The target was the expansin-like CBD domain of Expansin-A26 from Oryza sativa subsp. japonica.

Target sequence: SYNMVMVKNVGGAGDVVKLTVKGTKRVKWTPLQRSWGQLWKTEANLTGESLTFRVMTGDHRKATSWRVAPRDWTYDNTYQA

Starting antibody Fv, numbered sequentially along each chain: VH: EVQLVESGAEVKKPGSSVKVSCKASGGGSTNYFLSWVRQAPGQGLEWMGRIDPKDGDTRYAQKFQGRVTITADESTSTAYMELSSLRSEDTAVYYCARLEFDDDDTDRYYWGQGTTVTVSS VL: QSALTQPASVSGSLGQSVTISCTGTSSDDDDLGFVSWYQQHPGKAPNLMIYDDDKQPGVSNRFSGSKSGNTASLTISGLQAEDEADYYCSSIGSDATLVFGGGTKLTVL

Computed backbone of the complex, before any changes:
Amino acid sequence: SYNMVMVKNVGGAGDVVKLTVKGTKRVKWTPLQRSWGQLWKTEANLTGESLTFRVMTGDHRKATSWRVAPRDWTYDNTYQA
Amino acid sequence: EVQLVESGAEVKKPGSSVKVSCKASGGGSTNYFLSWVRQAPGQGLEWMGRIDPKDGDTRYAQKFQGRVTITADESTSTAYMELSSLRSEDTAVYYCARLEFDDDDTDRYYWGQGTTVTVSS
Amino acid sequence: QSALTQPASVSGSLGQSVTISCTGTSSDDDDLGFVSWYQQHPGKAPNLMIYDDDKQPGVSNRFSGSKSGNTASLTISGLQAEDEADYYCSSIGSDATLVFGGGTKLTVL
Repeated sequence: SYNMVMVKNVGGAGDVVKLTVKGTKRVKWTPLQRSWGQLWKTEANLTGESLTFRVMTGDHRKATSWRVAPRDWTYDNTYQA
Repeated sequence: EVQLVESGAEVKKPGSSVKVSCKASGGGSTNYFLSWVRQAPGQGLEWMGRIDPKDGDTRYAQKFQGRVTITADESTSTAYMELSSLRSEDTAVYYCARLEFDDDDTDRYYWGQGTTVTVSS
Repeated sequence: QSALTQPASVSGSLGQSVTISCTGTSSDDDDLGFVSWYQQHPGKAPNLMIYDDDKQPGVSNRFSGSKSGNTASLTISGLQAEDEADYYCSSIGSDATLVFGGGTKLTVL
């Protein structure tokens, strides 16, 4: 199955062009695929781990949201970096 | 490959300030954090703070909040750590450490050689 | 992650294996984060050995890291005299802050 991630409130000069995720146990740095609009997807199982996201915008700037989703994160919740 | 070269050893009096520099060469990435870590004689590593040079965003360990200032000058590829109101307990080796983020999910960490700061009257 | 606990010292004989532990506090919800291991010889800067689960270039296959629950472990097999050093674990917090363990002195007998 797929996990969907929405990226909101991006500062900077452009749209998000790359999104990667890493967990603290089994999930290695994994690029997400844009699905549509602000939505990105992955087949990786992200549950049960705190998650770090790395965003790159069109101007090649990157931002890392370290452990923005806690280990007990749940679907349909919003976590702010 | 990035090399980090720190400024030379300093001897300071209590109550004064010290500013240590960390110059990077060979770096190709603008996506990195630069931390300062110190080690007092016979003691462990102690994180002081870090800066994101892209926007100047800083975070400091609570122990040093109000006494430490970390800055970066991208035009010279140099970061600075200034510690004020020095005490004898601030005698330590001060390291800069740079975490670079590669596009292909490989992060790299580089350390400077360390700067000895001695605080004595 | 607010604190990382390491044993003050460990020892092992040449050719044997040792394991150095790095344990987070119970308030970390069994989530130790990205754990790194550093080796530091006297008078030298710390040398990054393992970043999370990635062994750094040039680091011997005798060094390996693992995590289970709230504990990370550095295992050194086939101990050699040059392995005698101080070893530190670290973790990256939610604000890209670093936490270091207190360090472990490895003595090779």

All structures and binding outcomes described here were predicted rather than measured.

## Mutant 1

Heavy-chain p.Asn31Asp (CDR-H1) and p.Asp55Asn (CDR-H2) left predicted affinity about equal to that of the starting design, which remained the current lead. The pair moved a negative charge between loops, but neither design docked reliably enough to assign contacts.

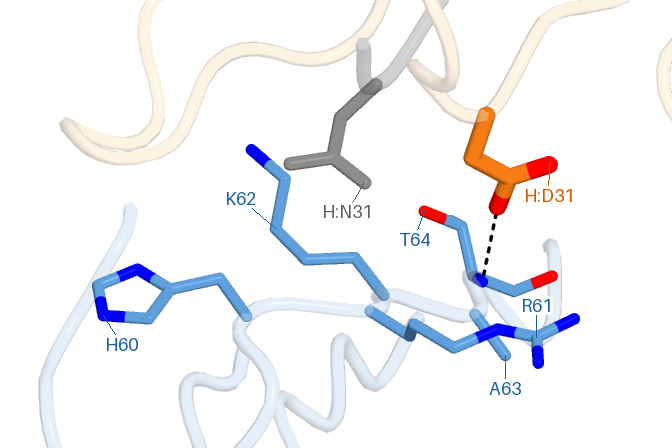
Heavy-chain p.Asn31Asp with target Arg61 and Lys62, showing the old side chain in gray, the new in orange and target residues in blue. The close-ups each come from a single predicted structure, whose polar contacts are dashed; the text goes by what most predictions agree on, which may be fewer bonds.

## Mutant 2

Heavy-chain p.Phe101Trp and p.Asp107Leu (CDR-H3), with light-chain p.Asp29Gly and p.Phe34Gln (CDR-L1), were predicted to weaken binding. Two acidic groups were removed, but the placement was too uncertain to reveal a cause.

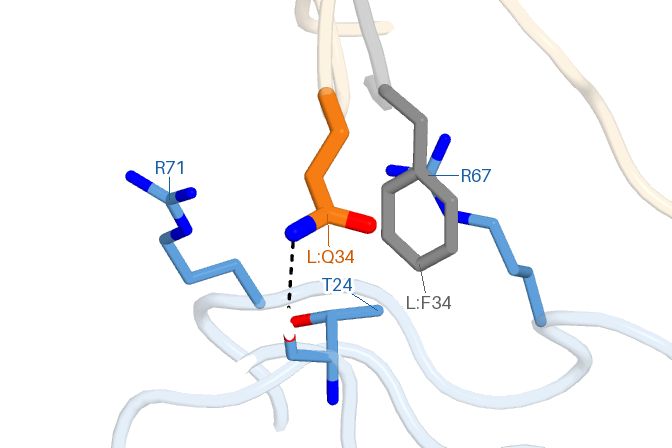
Light-chain p.Phe34Gln with target Thr24, Arg67 and Arg71, the old binder superposed on the new pose.

## Mutant 3

With heavy-chain p.Asp105Gly (CDR-H3) and light-chain p.Ile92Leu, p.Ser94Pro and p.Ala96Gly (CDR-L3), predicted affinity fell. Glycine and proline may have reshaped the loops, although no dependable complex was available to support this.

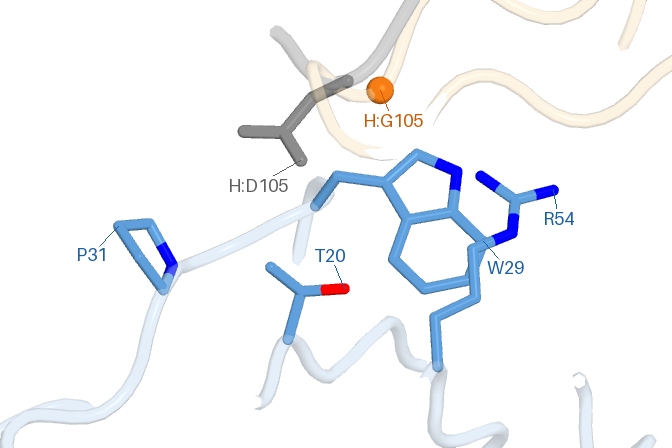
Heavy-chain p.Asp105Gly with target Thr20, Trp29 and Arg54.

## Mutant 4

Heavy-chain p.Phe101Tyr with light-chain p.Asp29Asn, p.Asp52Glu (CDR-L2) and p.Ile92Val made little difference to predicted affinity. These conservative substitutions left the binding mode unresolved.

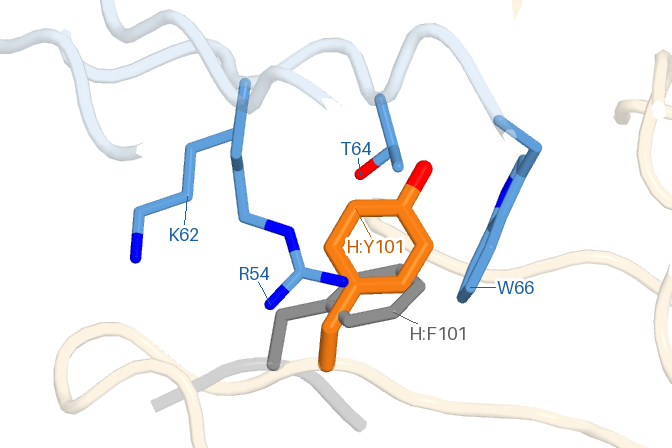
Heavy-chain p.Phe101Tyr with target Arg54, Lys62, Thr64 and Trp66.

## Mutant 5

Heavy-chain p.Thr30Arg and p.Asn31Asp, with light-chain p.Ala96Ser, were expected to reduce affinity. Opposite charges now sat side by side in CDR-H1, but no trustworthy contacts explained the decline.

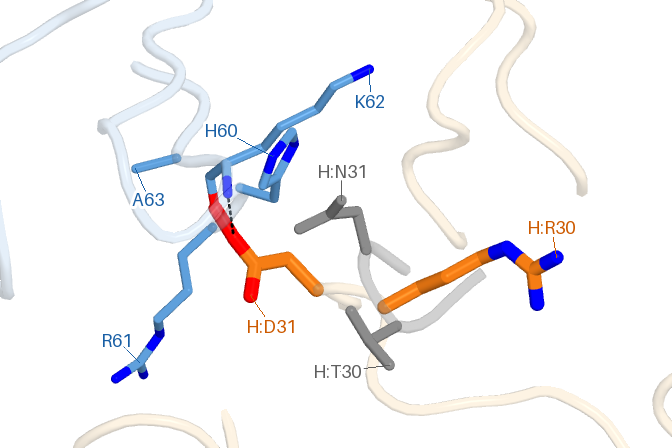
Heavy-chain p.Thr30Arg and p.Asn31Asp with target Arg61 and Lys62.

## Mutant 6

Combining heavy-chain p.Asn31Asp with light-chain p.Gly33Asp (CDR-L1) and p.Ser94Leu left predicted affinity essentially unchanged. The added acidic and hydrophobic groups did not settle the antibody's orientation.

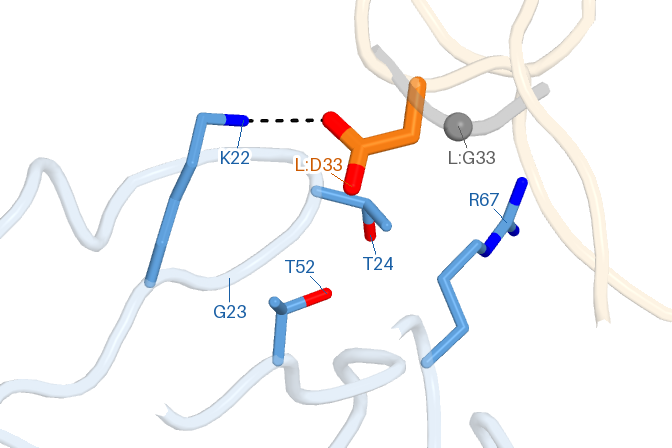
Light-chain p.Gly33Asp with target Lys22, Thr24 and Arg67.

## Mutant 7

After heavy-chain p.Lys54Gly (CDR-H2) and light-chain p.Ala96Ser, predicted affinity held roughly steady. A positive charge was gone, but docking stayed ambiguous, and the starting design was retained.

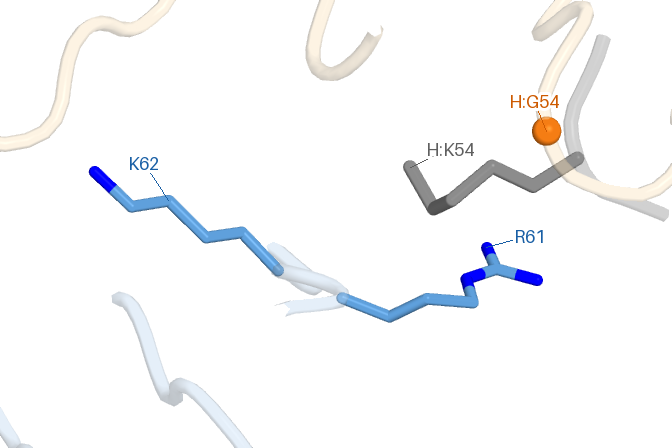
Heavy-chain p.Lys54Gly with target Arg61 and Lys62.

## Mutant 8

Heavy-chain p.Asn31Asp and p.Asp55Asn, with light-chain p.Gly33Asp and p.Ser94Leu, were predicted to strengthen binding slightly, and this mutant became the current lead.

A defined interface emerged. Heavy-chain Asp31 rested against target Lys62. Light-chain Asp33 formed a salt bridge with target Lys22 and touched Thr24 and Arg67, while light-chain Leu94 lay against target Arg67 and Pro70. The acids plausibly suited this basic surface. However, heavy-chain Asn55, the only difference from mutant 6, made no persistent contact, so the contacts did not fully explain the gain.

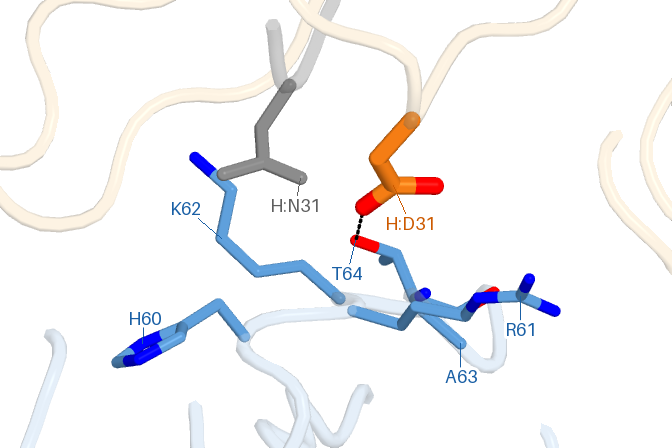
Heavy-chain p.Asn31Asp with target Arg61, Lys62 and Ala63.

## Mutant 9

With heavy-chain p.Thr30Arg, p.Pro53Ser (CDR-H2) and p.Lys54Gly, predicted affinity rose sharply, and all three substitutions were carried forward.

Heavy-chain Thr30 had made no lasting contact, whereas Arg30 packed against target Arg61 and hydrogen-bonded to it through its own backbone, despite their like charges. Heavy-chain Lys54's contact with target Ala63 disappeared, and the new Ser53 and Gly54 only grazed target Arg61. Heavy-chain Asp31 gained salt bridges to target Arg61 and Lys62, and heavy-chain Asp103 reached target Met56. A more flexible, less positive CDR-H2 may have let neighbouring loops seat better, but no substitution was tested alone.

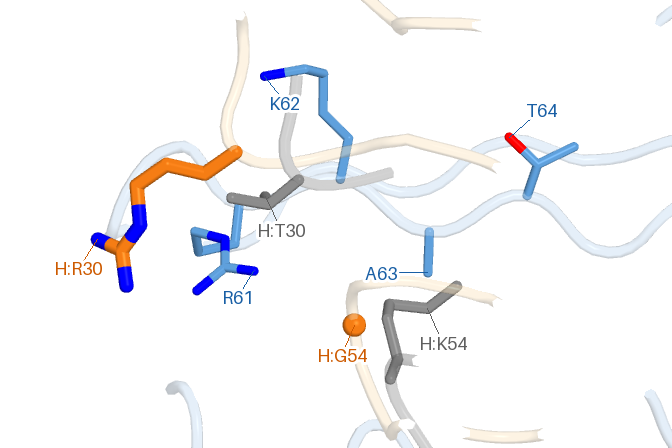
Heavy-chain p.Lys54Gly and p.Thr30Arg with target Arg61, Lys62 and Ala63.

## Mutant 10

Heavy-chain p.Leu34Ile (CDR-H1) and p.Asp105Gly, with light-chain p.Ile92Arg, left predicted affinity near that of the current lead and were not kept.

Heavy-chain residue 105 exchanged a salt bridge to target Lys18 and a hydrogen bond to Thr20 for a backbone hydrogen bond to target Trp29. Heavy-chain Glu74 gained a salt bridge to target Arg61, perhaps offsetting losses. Heavy-chain residue 34 stayed uninvolved, and light-chain residue 92 kept its contacts with target Trp66 and Arg67.

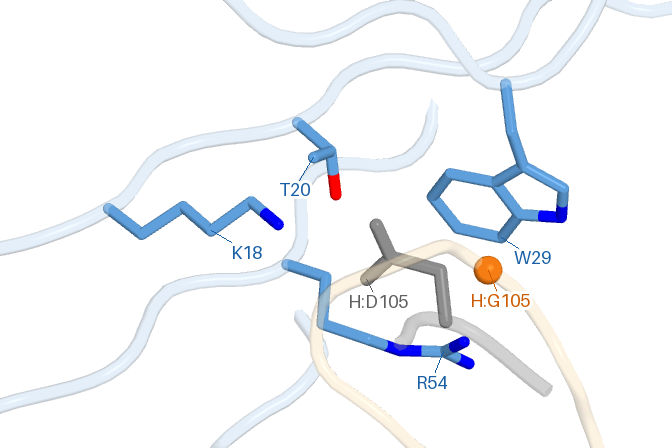
Heavy-chain p.Asp105Gly with target Lys18, Thr20 and Trp29.

## Mutant 11

Heavy-chain p.Phe101Tyr with light-chain p.Ile92Arg probably decreased predicted affinity. The tyrosine preserved packing against target Arg54, Lys62, Thr64 and Trp66 and added a hydrogen bond to Thr64, while the arginine retained the isoleucine's contacts. Heavy-chain Asp103 lost target Met56 and His60, which may have outweighed the gains.

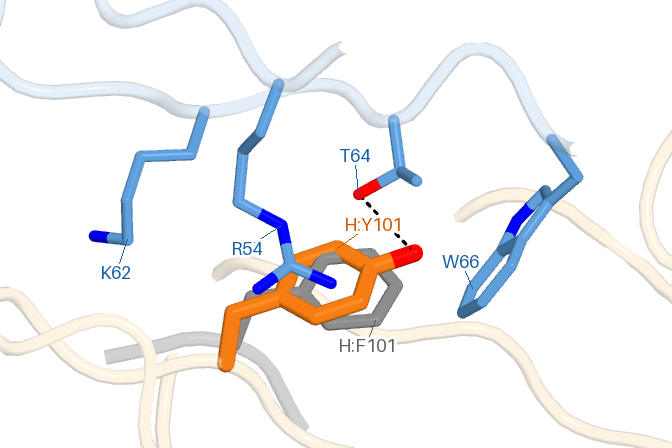
Heavy-chain p.Phe101Tyr with target Arg54, Lys62, Thr64 and Trp66.

## Mutant 12

The mutant carrying light-chain p.Asp29Val, p.Phe34Tyr, p.Ile92Arg and p.Ala96Gly was predicted to bind far more weakly, and could no longer be placed reliably. Light-chain Phe34 had nestled among target Lys22, Trp29, Thr52 and Trp66, with light-chain Ile92 and Ala96 also against Trp66. Disturbed packing or reduced negative charge could have been responsible.

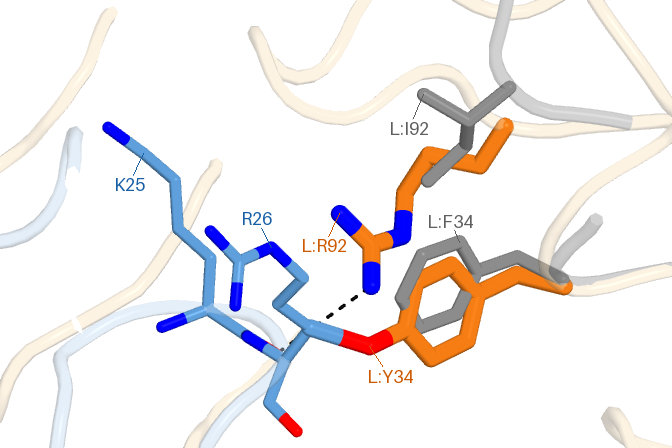
Light-chain p.Phe34Tyr and p.Ile92Arg with target Lys25 and Arg26, the old binder superposed on the new pose.

## Mutant 13

Heavy-chain p.Ser53Ala and p.Phe101Asp were predicted to weaken binding. The new aspartate formed a salt bridge with target Arg54 but lacked the ring's contacts with Thr64 and Trp66. The alanine lost a marginal contact with target Arg61, and heavy-chain Asp31 lost its bridge to target Lys62. An extra charge pair apparently could not replace aromatic packing.

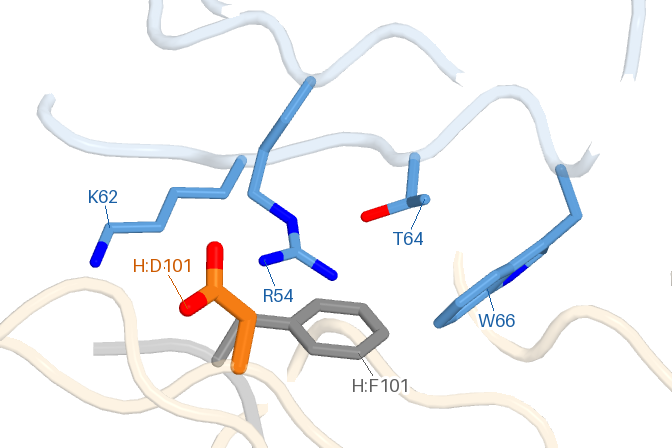
Heavy-chain p.Phe101Asp with target Arg54, Lys62, Thr64 and Trp66.

## Mutant 14

With heavy-chain p.Leu99Glu, p.Asp102Trp and p.Asp107Gln (CDR-H3) and light-chain p.Tyr51Lys (framework), predicted affinity decreased. Heavy-chain residue 99 lost its hydrophobic contact with target Trp66, and neutral Gln107 could not maintain the salt bridge to target Arg54; either loss may have mattered. Heavy-chain Trp102 merely brushed target Lys62, as the aspartate had, and light-chain residue 51 lost a faint contact with target Trp66.

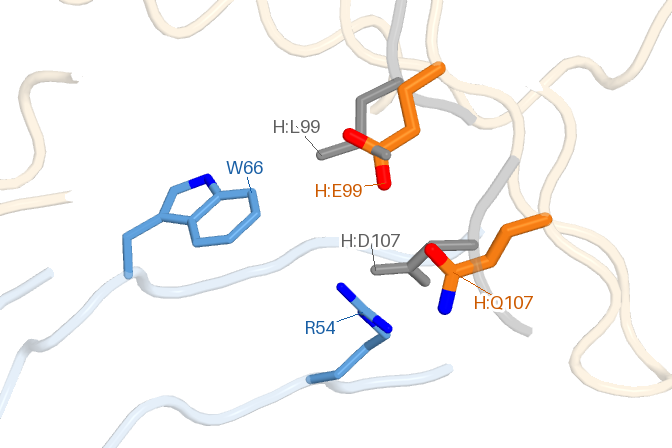
Heavy-chain p.Asp107Gln and p.Leu99Glu with target Arg54 and Trp66.

## Mutant 15

Heavy-chain p.Asp31Glu with light-chain p.Asp31Thr (CDR-L1) and p.Tyr51Asn was expected to reduce affinity greatly. No credible complex remained. Heavy-chain Asp31 had bridged target Arg61 and Lys62, and light-chain Asp31 had bridged target Lys25 and Arg71. Lengthening one acid and removing the other may have disrupted both anchors, although the substitutions' separate effects were unknown.

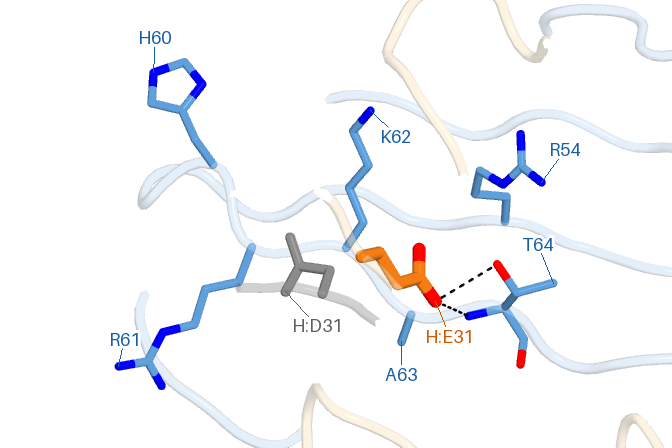
Heavy-chain p.Asp31Glu with target Arg54, Arg61 and Lys62.

## Mutant 16

Following heavy-chain p.Asp102Gln and light-chain p.Leu32Asp (CDR-L1) and p.Ile92Tyr, predicted affinity fell steeply, and docking became uncertain. The first two positions had been peripheral, whereas light-chain Ile92 had packed against target Trp66 and made a backbone hydrogen bond to Arg67. Flexible arginine had preserved those contacts in mutants 10 and 11, so a rigid ring may have fitted poorly, but the other substitutions could also have contributed.

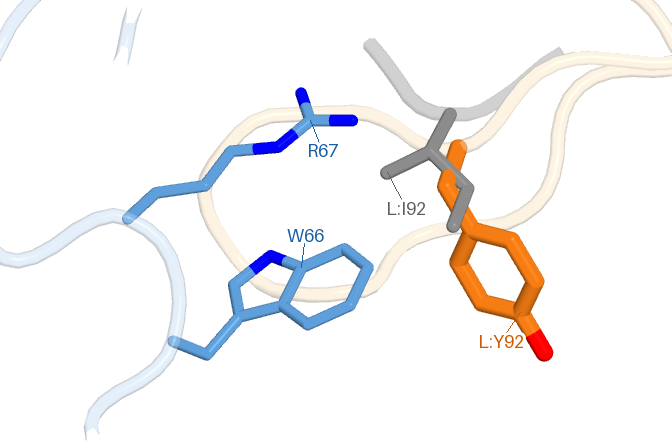
Light-chain p.Ile92Tyr with target Trp66 and Arg67, the old binder superposed on the new pose.

## Mutant 17

Heavy-chain p.Phe101Tyr with light-chain p.Gly93Ala (CDR-L3) was expected to enhance affinity, and this mutant replaced mutant 9 as the current lead.

The tyrosine kept the phenylalanine's partners, and the alanine, like the glycine, only skimmed target Arg67. Heavy-chain Glu74 gained a salt bridge to target Arg61, and heavy-chain Asp105 reached target Trp29. Conversely, heavy-chain Asp103 lost target His60, and light-chain Ala96 lost target Trp66. Because p.Phe101Tyr had accompanied no improvement in mutants 4 and 11, alanine may have helped by stiffening CDR-L3, but it was never tested alone.

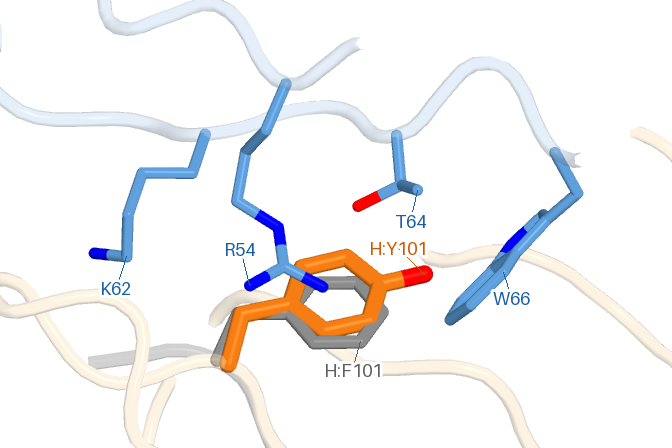
Heavy-chain p.Phe101Tyr with target Arg54, Lys62, Thr64 and Trp66.

## Resulting design and target preferences

Mutant 17 was the best design overall, predicted to bind far more tightly than the starting antibody, with moderate confidence in its interface.

Its sequence: VH: EVQLVESGAEVKKPGSSVKVSCKASGGGSRDYFLSWVRQAPGQGLEWMGRIDSGNGDTRYAQKFQGRVTITADESTSTAYMELSSLRSEDTAVYYCARLEYDDDDTDRYYWGQGTTVTVSS VL: QSALTQPASVSGSLGQSVTISCTGTSSDDDDLDFVSWYQQHPGKAPNLMIYDDDKQPGVSNRFSGSKSGNTASLTISGLQAEDEADYYCSSIALDATLVFGGGTKLTVL

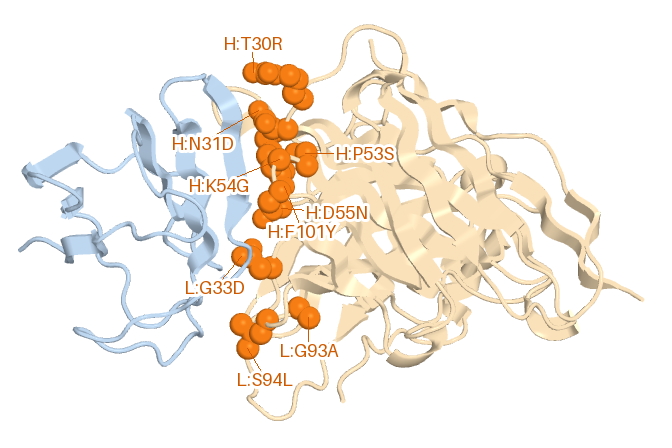
The final complex, with the target pale blue, the binder pale orange and side chains differing from the start as orange spheres.

The predictions favored acidic side chains facing the target's lysines and arginines. Heavy-chain Asp31, Glu74 and Asp103 together paired with target Arg61 and Lys62, and heavy-chain Asp105 and Asp107 covered target Lys18 and Arg54. Light-chain Asp30 and Asp31 engaged target Arg67, Lys25 and Arg71, while light-chain Asp33, Asp52 and Asp53 engaged target Lys22 and Lys28.

Around target Trp66, they favored hydrophobic packing: aromatic rings at heavy-chain 33 and 101 and light-chain 34, and aliphatic side chains at heavy-chain 99 and light-chain 92. Small residues at heavy-chain 53 and 54 were favored as a set with heavy-chain Arg30.

The changes to avoid, each inferred from combined substitutions, were acids at heavy-chain 99 or 101, tyrosine at light-chain 34 or 92, and replacement of the salt-bridging aspartates at heavy-chain 107 or at position 31 of either chain.